Designing a nanobody against an LprI family protein

A methionine in a short loop between helices was the most distinctive residue of this site, offering a long, flexible, nonpolar side chain to the binder. It belonged to the target, a protein of the lysozyme inhibitor LprI family from Enterobacterales. The binder was a nanobody of 121 residues, numbered here sequentially rather than by an antibody scheme. All structures and effects on binding described below were computed, and none was measured in a laboratory.

Target sequence: MKKILVFLLVMSPAAYVSASECGDAMTQSAMNECVLKEYKASDKTLNQTYREVFKHTEGDQRKLLKAAQNAWIGYRDSDCKFQSYRSGEGAVRPMNMALCLKEKTIQRTTELKKMLDCPEGDVSCPI

Starting nanobody: QVQLVESGGGLVQAGGSLRLSCAASGFTISGARAYWYRQAPGKEREWVAAISASGTKTRYADSVKGRFTISRDNAKNTVYLQMNSLKPEDTAVYYCNVLKQVRRHYYRDYWGQGTQVTVSA

Predicted structure:
């Protein structure tokens, strides 16, 4: 008889470690490329999530959503420039910039996703 | 004070060997990646070798593969470059570089002042 349950538990830790990290990138150039790629993927997910939230708005609320997202983009970009200021002029600065952008983008995506999970009729939810 | 100090450079005949050391003070290299770079006269600084934080993964530039070995001793807070079968084209200032994550989503790099290696024909 098949003992599949034990093997499934073993696979989970390995997939977790290999799926989300730039650990195999050994040069600064390879790390920069890897982190930039991860940021771009997080930005794509944000835009997809934003479009879903946008579909649930109309009229003045839609204008407010767009204004909020544009202000957040400005904040993200400016704050990440501020946060990476002391990285100097070397190749580490773009990596720290991309790491900062990725983290903020994931956080914003989580905020937007929570709006999509609101129960219908909950007047405390924005959409 | 936070610093990296290279040592072990000097003049050596072609075919000889040198071992460079890079000692860190004011921070630990445990959990950090380390690199060696070199810069020959009139050339841009080039990457030579890399070692992972654990010491289990290493990488080398093609020009030094098989002749150079990067290693680390976290207990001594030191990175090494063993250079064998030295050639005149290995003549350069060698720099130690450590890339350390100092907080979530933020890395700081540290550079030594460099040590001169001169390989005579």
């Amino acid at each position: 008889m098949k003992k599949i349950l034990v093997f499934l538990l073993v696979m989970s830790p390995a997939a977790y470690v290999s799926a989300s990290e730039c650990g195999d990138a050994m040069t600064q150039s390879a790390m920069n490329e890897c982190v930039l790629k991860e940021y771009k993927a997080s930005d794509k997910t944000l835009n997809q999530t934003y479009r879903e939230v946008f579909k649930h708005t109309e009229g003045d609320q839609r204008k407010l959503l767009k204004a909020a997202q544009n202000a957040w983009i400005g904040y993200r970009d400016s704050d990440c420039k501020f946060q990476s200021y002391r990285s100097g002029e070397g190749a580490v600065r773009p990596m720290n910039m991309a790491l900062c952008l990725k983290e903020k983008t994931i956080q914003r995506t989580t905020e937007l996703k929570k709006m999509l999970d609101c129960p219908e009729g909950d007047v405390s939810c924005p959409i | 004070q936070v610093q990296l100090v290279e040592s072990g450079g000097g003049l050596v005949q072609a075919g000889g060997s040198l071992r460079l050391s890079c000692a860190a003070s004011g921070f630990t290299i445990s959990g950090a990646r380390a690199y060696w770079y070199r810069q020959a006269p009139g050339k841009e600084r080039e990457w030579v070798a890399a070692i992972s934080a654990s010491g289990t993964k290493t990488r080398y530039a093609d020009s030094v593969k098989g002749r150079f070995t990067i290693s680390r001793d976290n207990a001594k807070n030191t990175v090494y470059l063993q250079m064998n079968s030295l050639k005149p084209e290995d003549t350069a200032v060698y720099y130690c570089n450590v890339l350390k994550q100092v907080r979530r989503h933020y890395y700081r790099d540290y550079w030594g002042q460099g040590t001169q290696v001169t390989v005579s024909a």

That methionine, M26, initially touched binder Y35 in CDR1 and A50 and R59 in CDR2. Nearby, binder R33 hydrogen-bonded to the backbone of target G23, binder K57 formed a salt bridge with target D24, and framework W47 rested on target T27. CDR3 lay across the helices carrying target M31, S87, V92, M95, N96, L99 and E103. Both chains had a leucine at position 99. Every swap was made in the binder, and each variant was compared with the baseline, the best design up to that point.

The first variant combined L to F at position 99 with R to I at position 104, both in CDR3, and ranked far lower. Binder L99 had nestled against target M31 and M95, while R104 only grazed target E103. The variant could not be placed on the target with confidence. A rigid ring may have fitted poorly between the methionines, but the two swaps could not be separated.

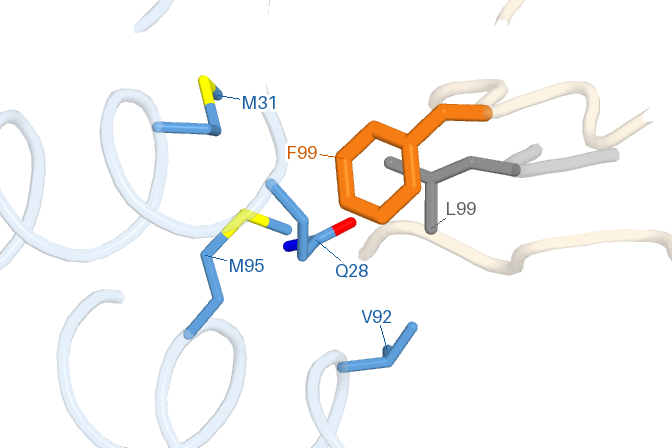
L to F at position 99 near target Q28, M31, V92 and M95, with the old side chain gray, the new one orange and target residues blue. Only one of the repeated predictions is pictured each time, with dashes for its possible hydrogen bonds; only those that persist from model to model count as bonds in the text.

Swapping R to F at position 33 in CDR1 and D to F at position 109 in CDR3 was predicted to be strongly deleterious. Binder R33 had bonded to the target G23 backbone and leaned on M31, and binder D109 had touched target V92. No reliable complex emerged. Phenylalanine cannot donate a side-chain hydrogen bond, which may have mattered at position 33, though either swap could have been responsible.

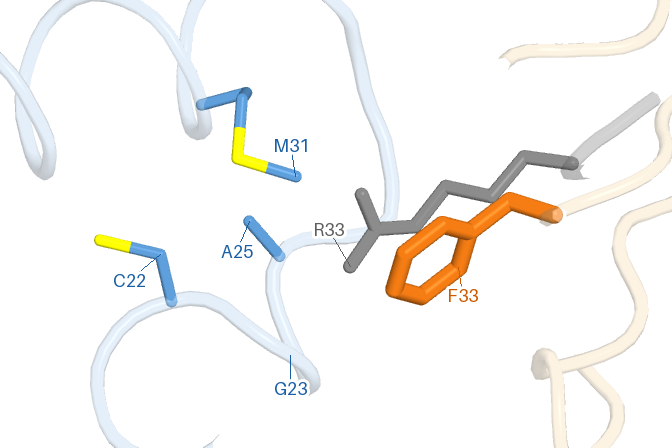
R to F at position 33, with target C22, G23, A25 and M31.

A single swap in CDR2, S to N at position 52, was predicted to strengthen binding. Serine had hardly reached target M26, whereas the longer asparagine sat against it. Binder R33 also gained a hydrogen bond to the target A25 backbone, and binder Y35 met target T27. A slightly larger side chain apparently improved the fit around the loop, and N52 entered the baseline.

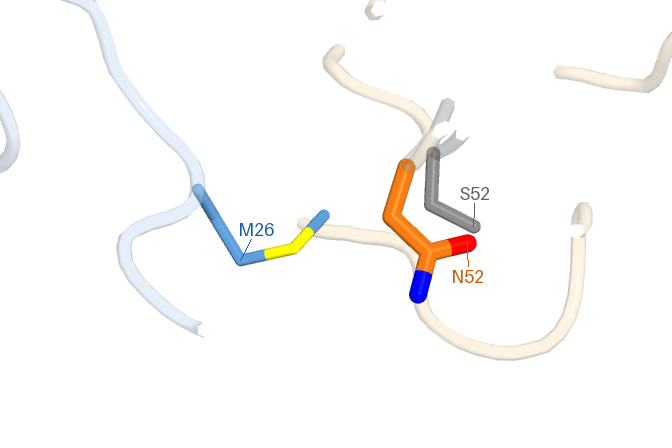
S to N at position 52, beside target M26.

With N to A at position 52 and Y to R at position 107 in CDR3, the design came out far behind. Binder N52 had contacted target M26, and Y107 had covered target M31, M95 and L99 while its backbone bonded to N96. The new binding mode was uncertain. Alanine probably gave up reach, and arginine brought a charge to a nonpolar patch, so both were plausible causes.

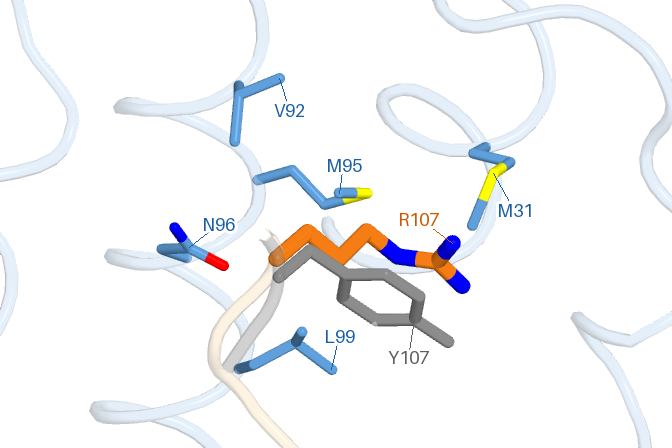
Y to R at position 107, laid onto the earlier design's pose, with target M31, V92, M95, N96 and L99.

The next variant carried R to I at position 59, R to N at position 104 and H to L at position 105, and its predicted effect was negative. Binder I59 still touched target M26, although binder A50 no longer did, and position 104 stayed marginal. In CDR3, L105 remained against target E103 but lacked histidine's hydrogen bond to it. A carboxylate left beside a nonpolar group may have contributed to the decline.

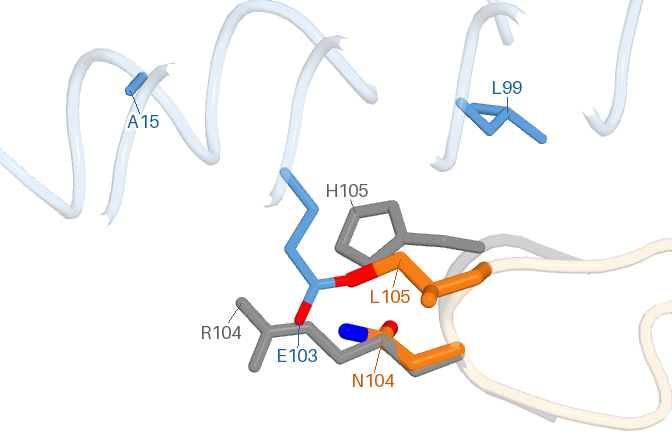
H to L at position 105 and R to N at position 104, with target L99 and E103.

On its own, L to Q at position 99 was predicted to weaken binding greatly. In the baseline this leucine touched target M31, V92 and M95, and with glutamine no convincing pose was found. The two residues are similar in size, so the likely problem was a polar amide among side chains that offered it no good hydrogen-bonding partner.

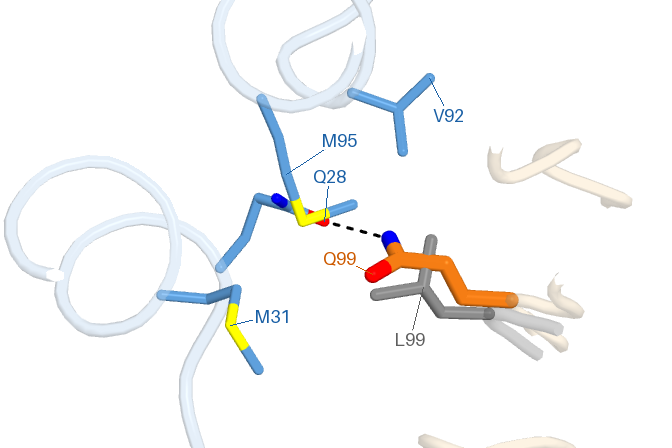
L to Q at position 99, with target Q28, M31, V92 and M95.

Changing R to Y at position 103 in CDR3 ranked lower. Both side chains merely brushed target Q83. Binder R104 gained a salt bridge with target E103, but binder Y35 lost its hydrogen bond to the target M26 backbone and its contact with T27. The local contacts did not explain the result, and any cost may have been indirect.

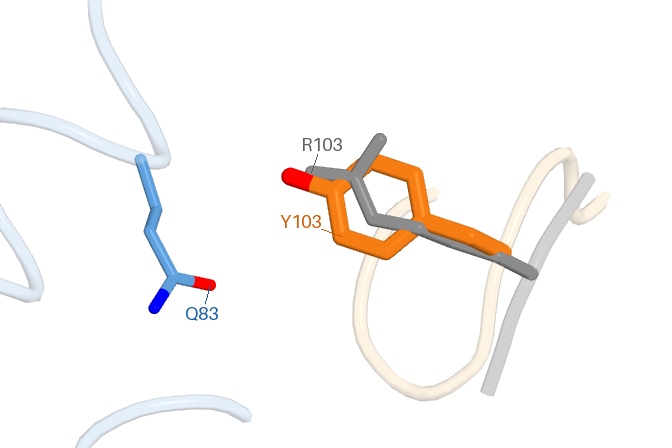
R to Y at position 103, near target Q83.

Together, R to Y at position 33, K to L at position 57 and H to S at position 105 were predicted to be roughly neutral. Binder Y33 kept the bond to target G23 and the contact with M31, but not arginine's bonds to the C22 and A25 backbones. Binder L57 touched target M26 without the salt bridge to D24. Binder S105 preserved the bond to target E103, and binder R103 gained hydrogen bonds to target Q83. Gains and losses may have cancelled, and the baseline was unchanged.

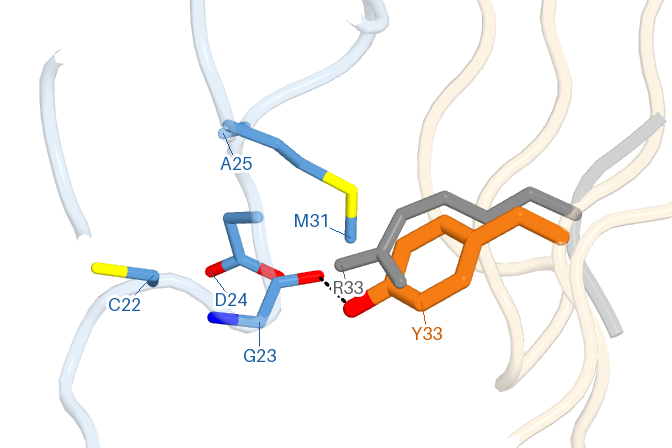
R to Y at position 33, with target C22, G23, D24, A25 and M31.

Another single swap, L to M at position 99, came out behind in the prediction. The methionine retained target V92 and M95 but lost M31. Elsewhere, the hydrogen bonds from binder Y35 to target M26 and from binder H105 to target E103 disappeared. Being nonpolar was apparently not enough here, and leucine's branched shape seemed to fit better.

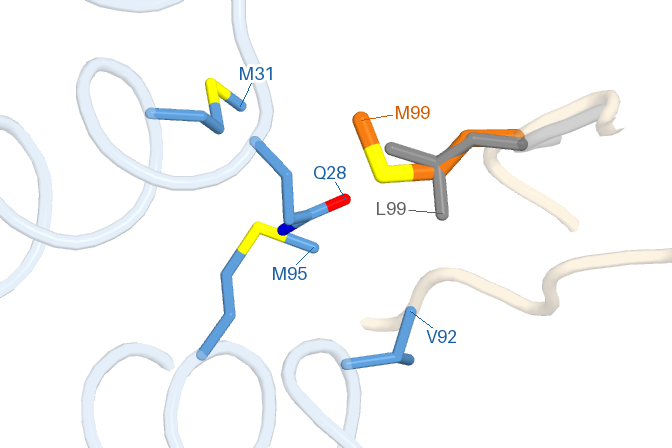
L to M at position 99, with target Q28, M31, V92 and M95.

For Y to E at position 106 in CDR3, the predicted effect was negative. The tyrosine had hydrogen-bonded to target S87 and lain against N96, while glutamate only skimmed both. A new contact between binder H105 and target C100 did not compensate. The position seemed to need tyrosine's reach and broad ring.

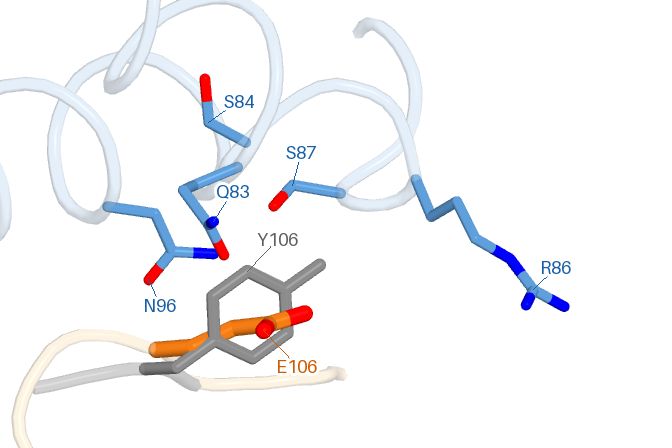
Y to E at position 106, with target Q83, S84, R86, S87 and N96.

Pairing A to L at position 34 in CDR1 with H to N at position 105 was predicted to be beneficial. Position 34 had no consistent contact with the target before or after. Binder N105 kept the hydrogen bond to target E103, with less surface against it than histidine. The contacts offered no clear explanation, although the leucine might have firmed up the nanobody internally. Both swaps joined the baseline.

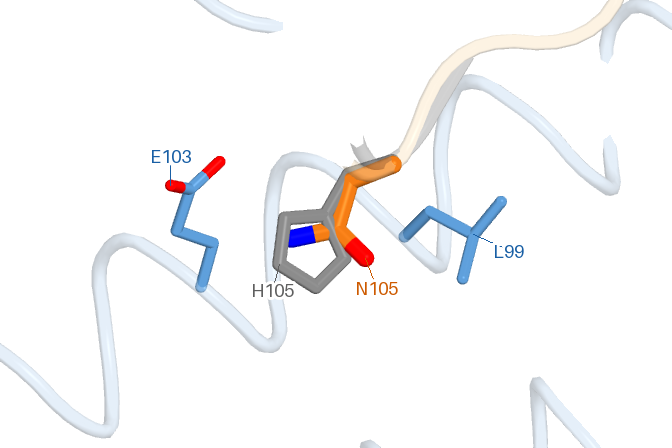
H to N at position 105, with target L99 and E103.

A variant with R to Y at position 33, K to R at position 57 and R to E at position 108 ranked lower. Binder Y33 touched target M31, as arginine had, and R57 kept the salt bridge to target D24 but left M26. In CDR3, binder R108 had sat near the like charge of target R86, and glutamate removed that repulsion without forming a lasting contact. Meanwhile binder L99 lost target V92 and binder Y107 lost target M31, which may have outweighed the relief.

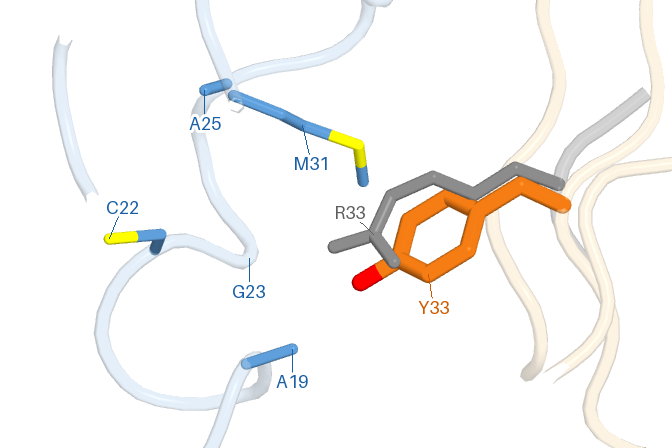
R to Y at position 33, with target A19, C22, G23, A25 and M31.

Swapping Y to T at position 106 was predicted to weaken binding sharply. The short threonine made no bond to target S87 and scarcely reached N96, and binder L99 slipped from target V92. Taken with the glutamate result, this suggested that a polar group alone was insufficient, and that the hydroxyl needed a long aromatic side chain to position it.

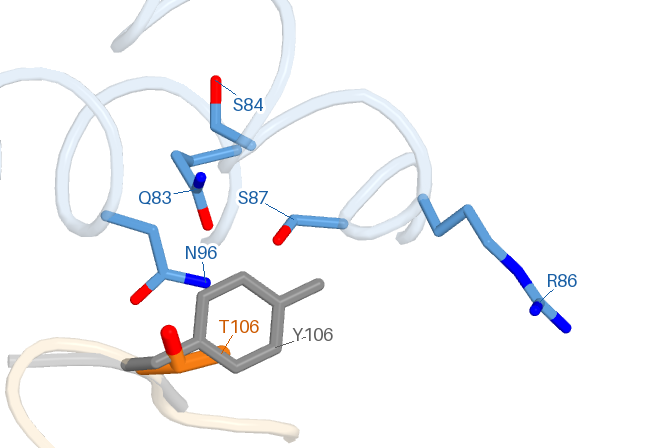
Y to T at position 106, with target Q83, S84, R86, S87 and N96.

The pair R to Y at position 33 and K to R at position 57, with binder R108 left intact, came out behind. Again Y33 touched target M31, and R57 paired with target D24 while missing M26. Binder Y35 picked up target M26, but the same CDR3 contacts with target V92 and M31 were lost. The swap at position 108 had therefore not been needed for the earlier decline.

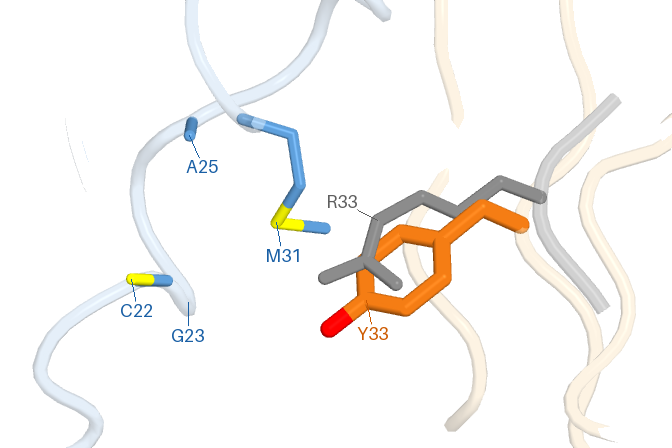
R to Y at position 33, with target C22, G23, A25 and M31.

Combining R to Y at position 33, A to P at position 53 and K to R at position 57 was predicted to strengthen binding. Binder Y33 now lay against target G23 and bonded to its backbone while keeping M31. Binder R57 held both the salt bridge to target D24 and the contact with M26, and added a bond to the D24 backbone. Binder L99 and Y107 both lost target M31.

Only the proline distinguished this variant from the previous one, yet position 53 had no persistent target contact as either residue. Proline restricts the backbone, so it may have shaped CDR2 in a way that seated the other two side chains better. All three swaps were carried forward.

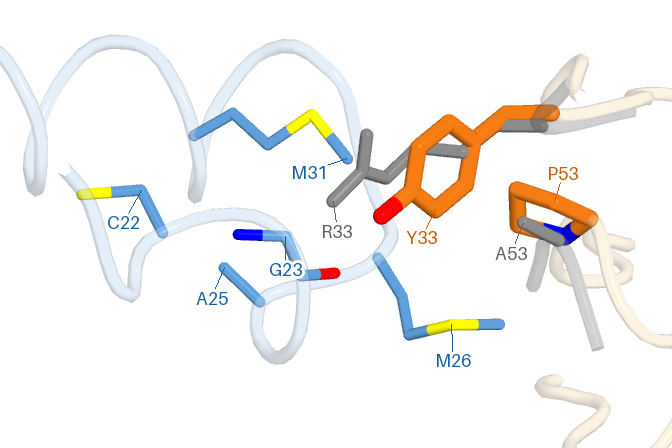
R to Y at position 33 and A to P at position 53, with target C22, G23, A25, M26 and M31.

The combination of R to L at position 57, R to Y at position 103 and N to V at position 105 ranked far lower. Binder L57 touched target D24 and M26 but formed no polar bonds, Y103 lacked arginine's bond to target Q83, and V105 lacked the bond to target E103. Binder Y106 also let go of target S87. New nonpolar contacts apparently could not replace these interactions, though no single swap could be blamed.

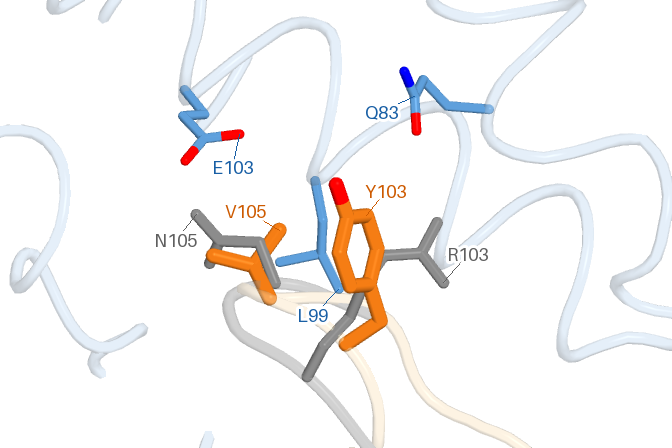
N to V at position 105 and R to Y at position 103, with target Q83, L99 and E103.

The best design overall was thus the proline-containing baseline, which ranked far higher than the start and had a confidently predicted interface. It differed from the starting nanobody by Y33, L34, N52, P53, R57 and N105.

Final nanobody: QVQLVESGGGLVQAGGSLRLSCAASGFTISGAYLYWYRQAPGKEREWVAAINPSGTRTRYADSVKGRFTISRDNAKNTVYLQMNSLKPEDTAVYYCNVLKQVRRNYYRDYWGQGTQVTVSA

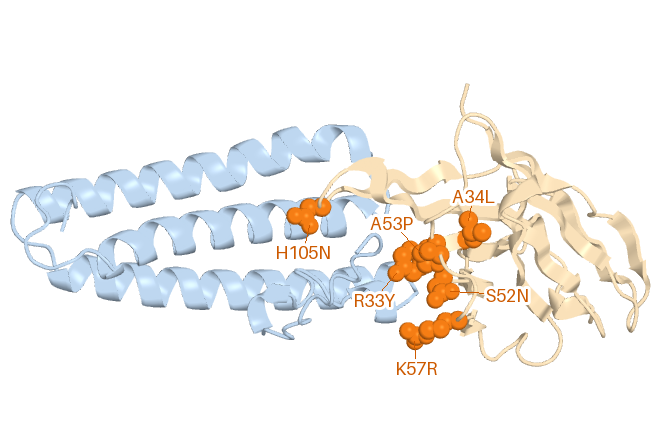
The final complex, with the target pale blue, the binder pale orange and the side chains that differ from the start as orange spheres.

The predictions favored a binder that surrounded target M26 with Y35, N52, R57 and R59, with asparagine preferred to serine at position 52. They favored hydrogen bonds to the neighboring target backbone and a positive charge facing target D24, but the Y33 and R57 pair helped only alongside P53.

On the target's nonpolar helical patch, the predictions favored binder L99 against V92 and M95, and retained binder Y107 over M95 and L99. At the polar rim they favored binder Y106 reaching target S87, binder R103 near target Q83 and, less certainly, a hydrogen-bond donor at position 105 for target E103. The swaps to avoid were glutamine or methionine at binder position 99, glutamate or threonine at 106, tyrosine at 103, and combinations that traded several polar bonds for nonpolar contact.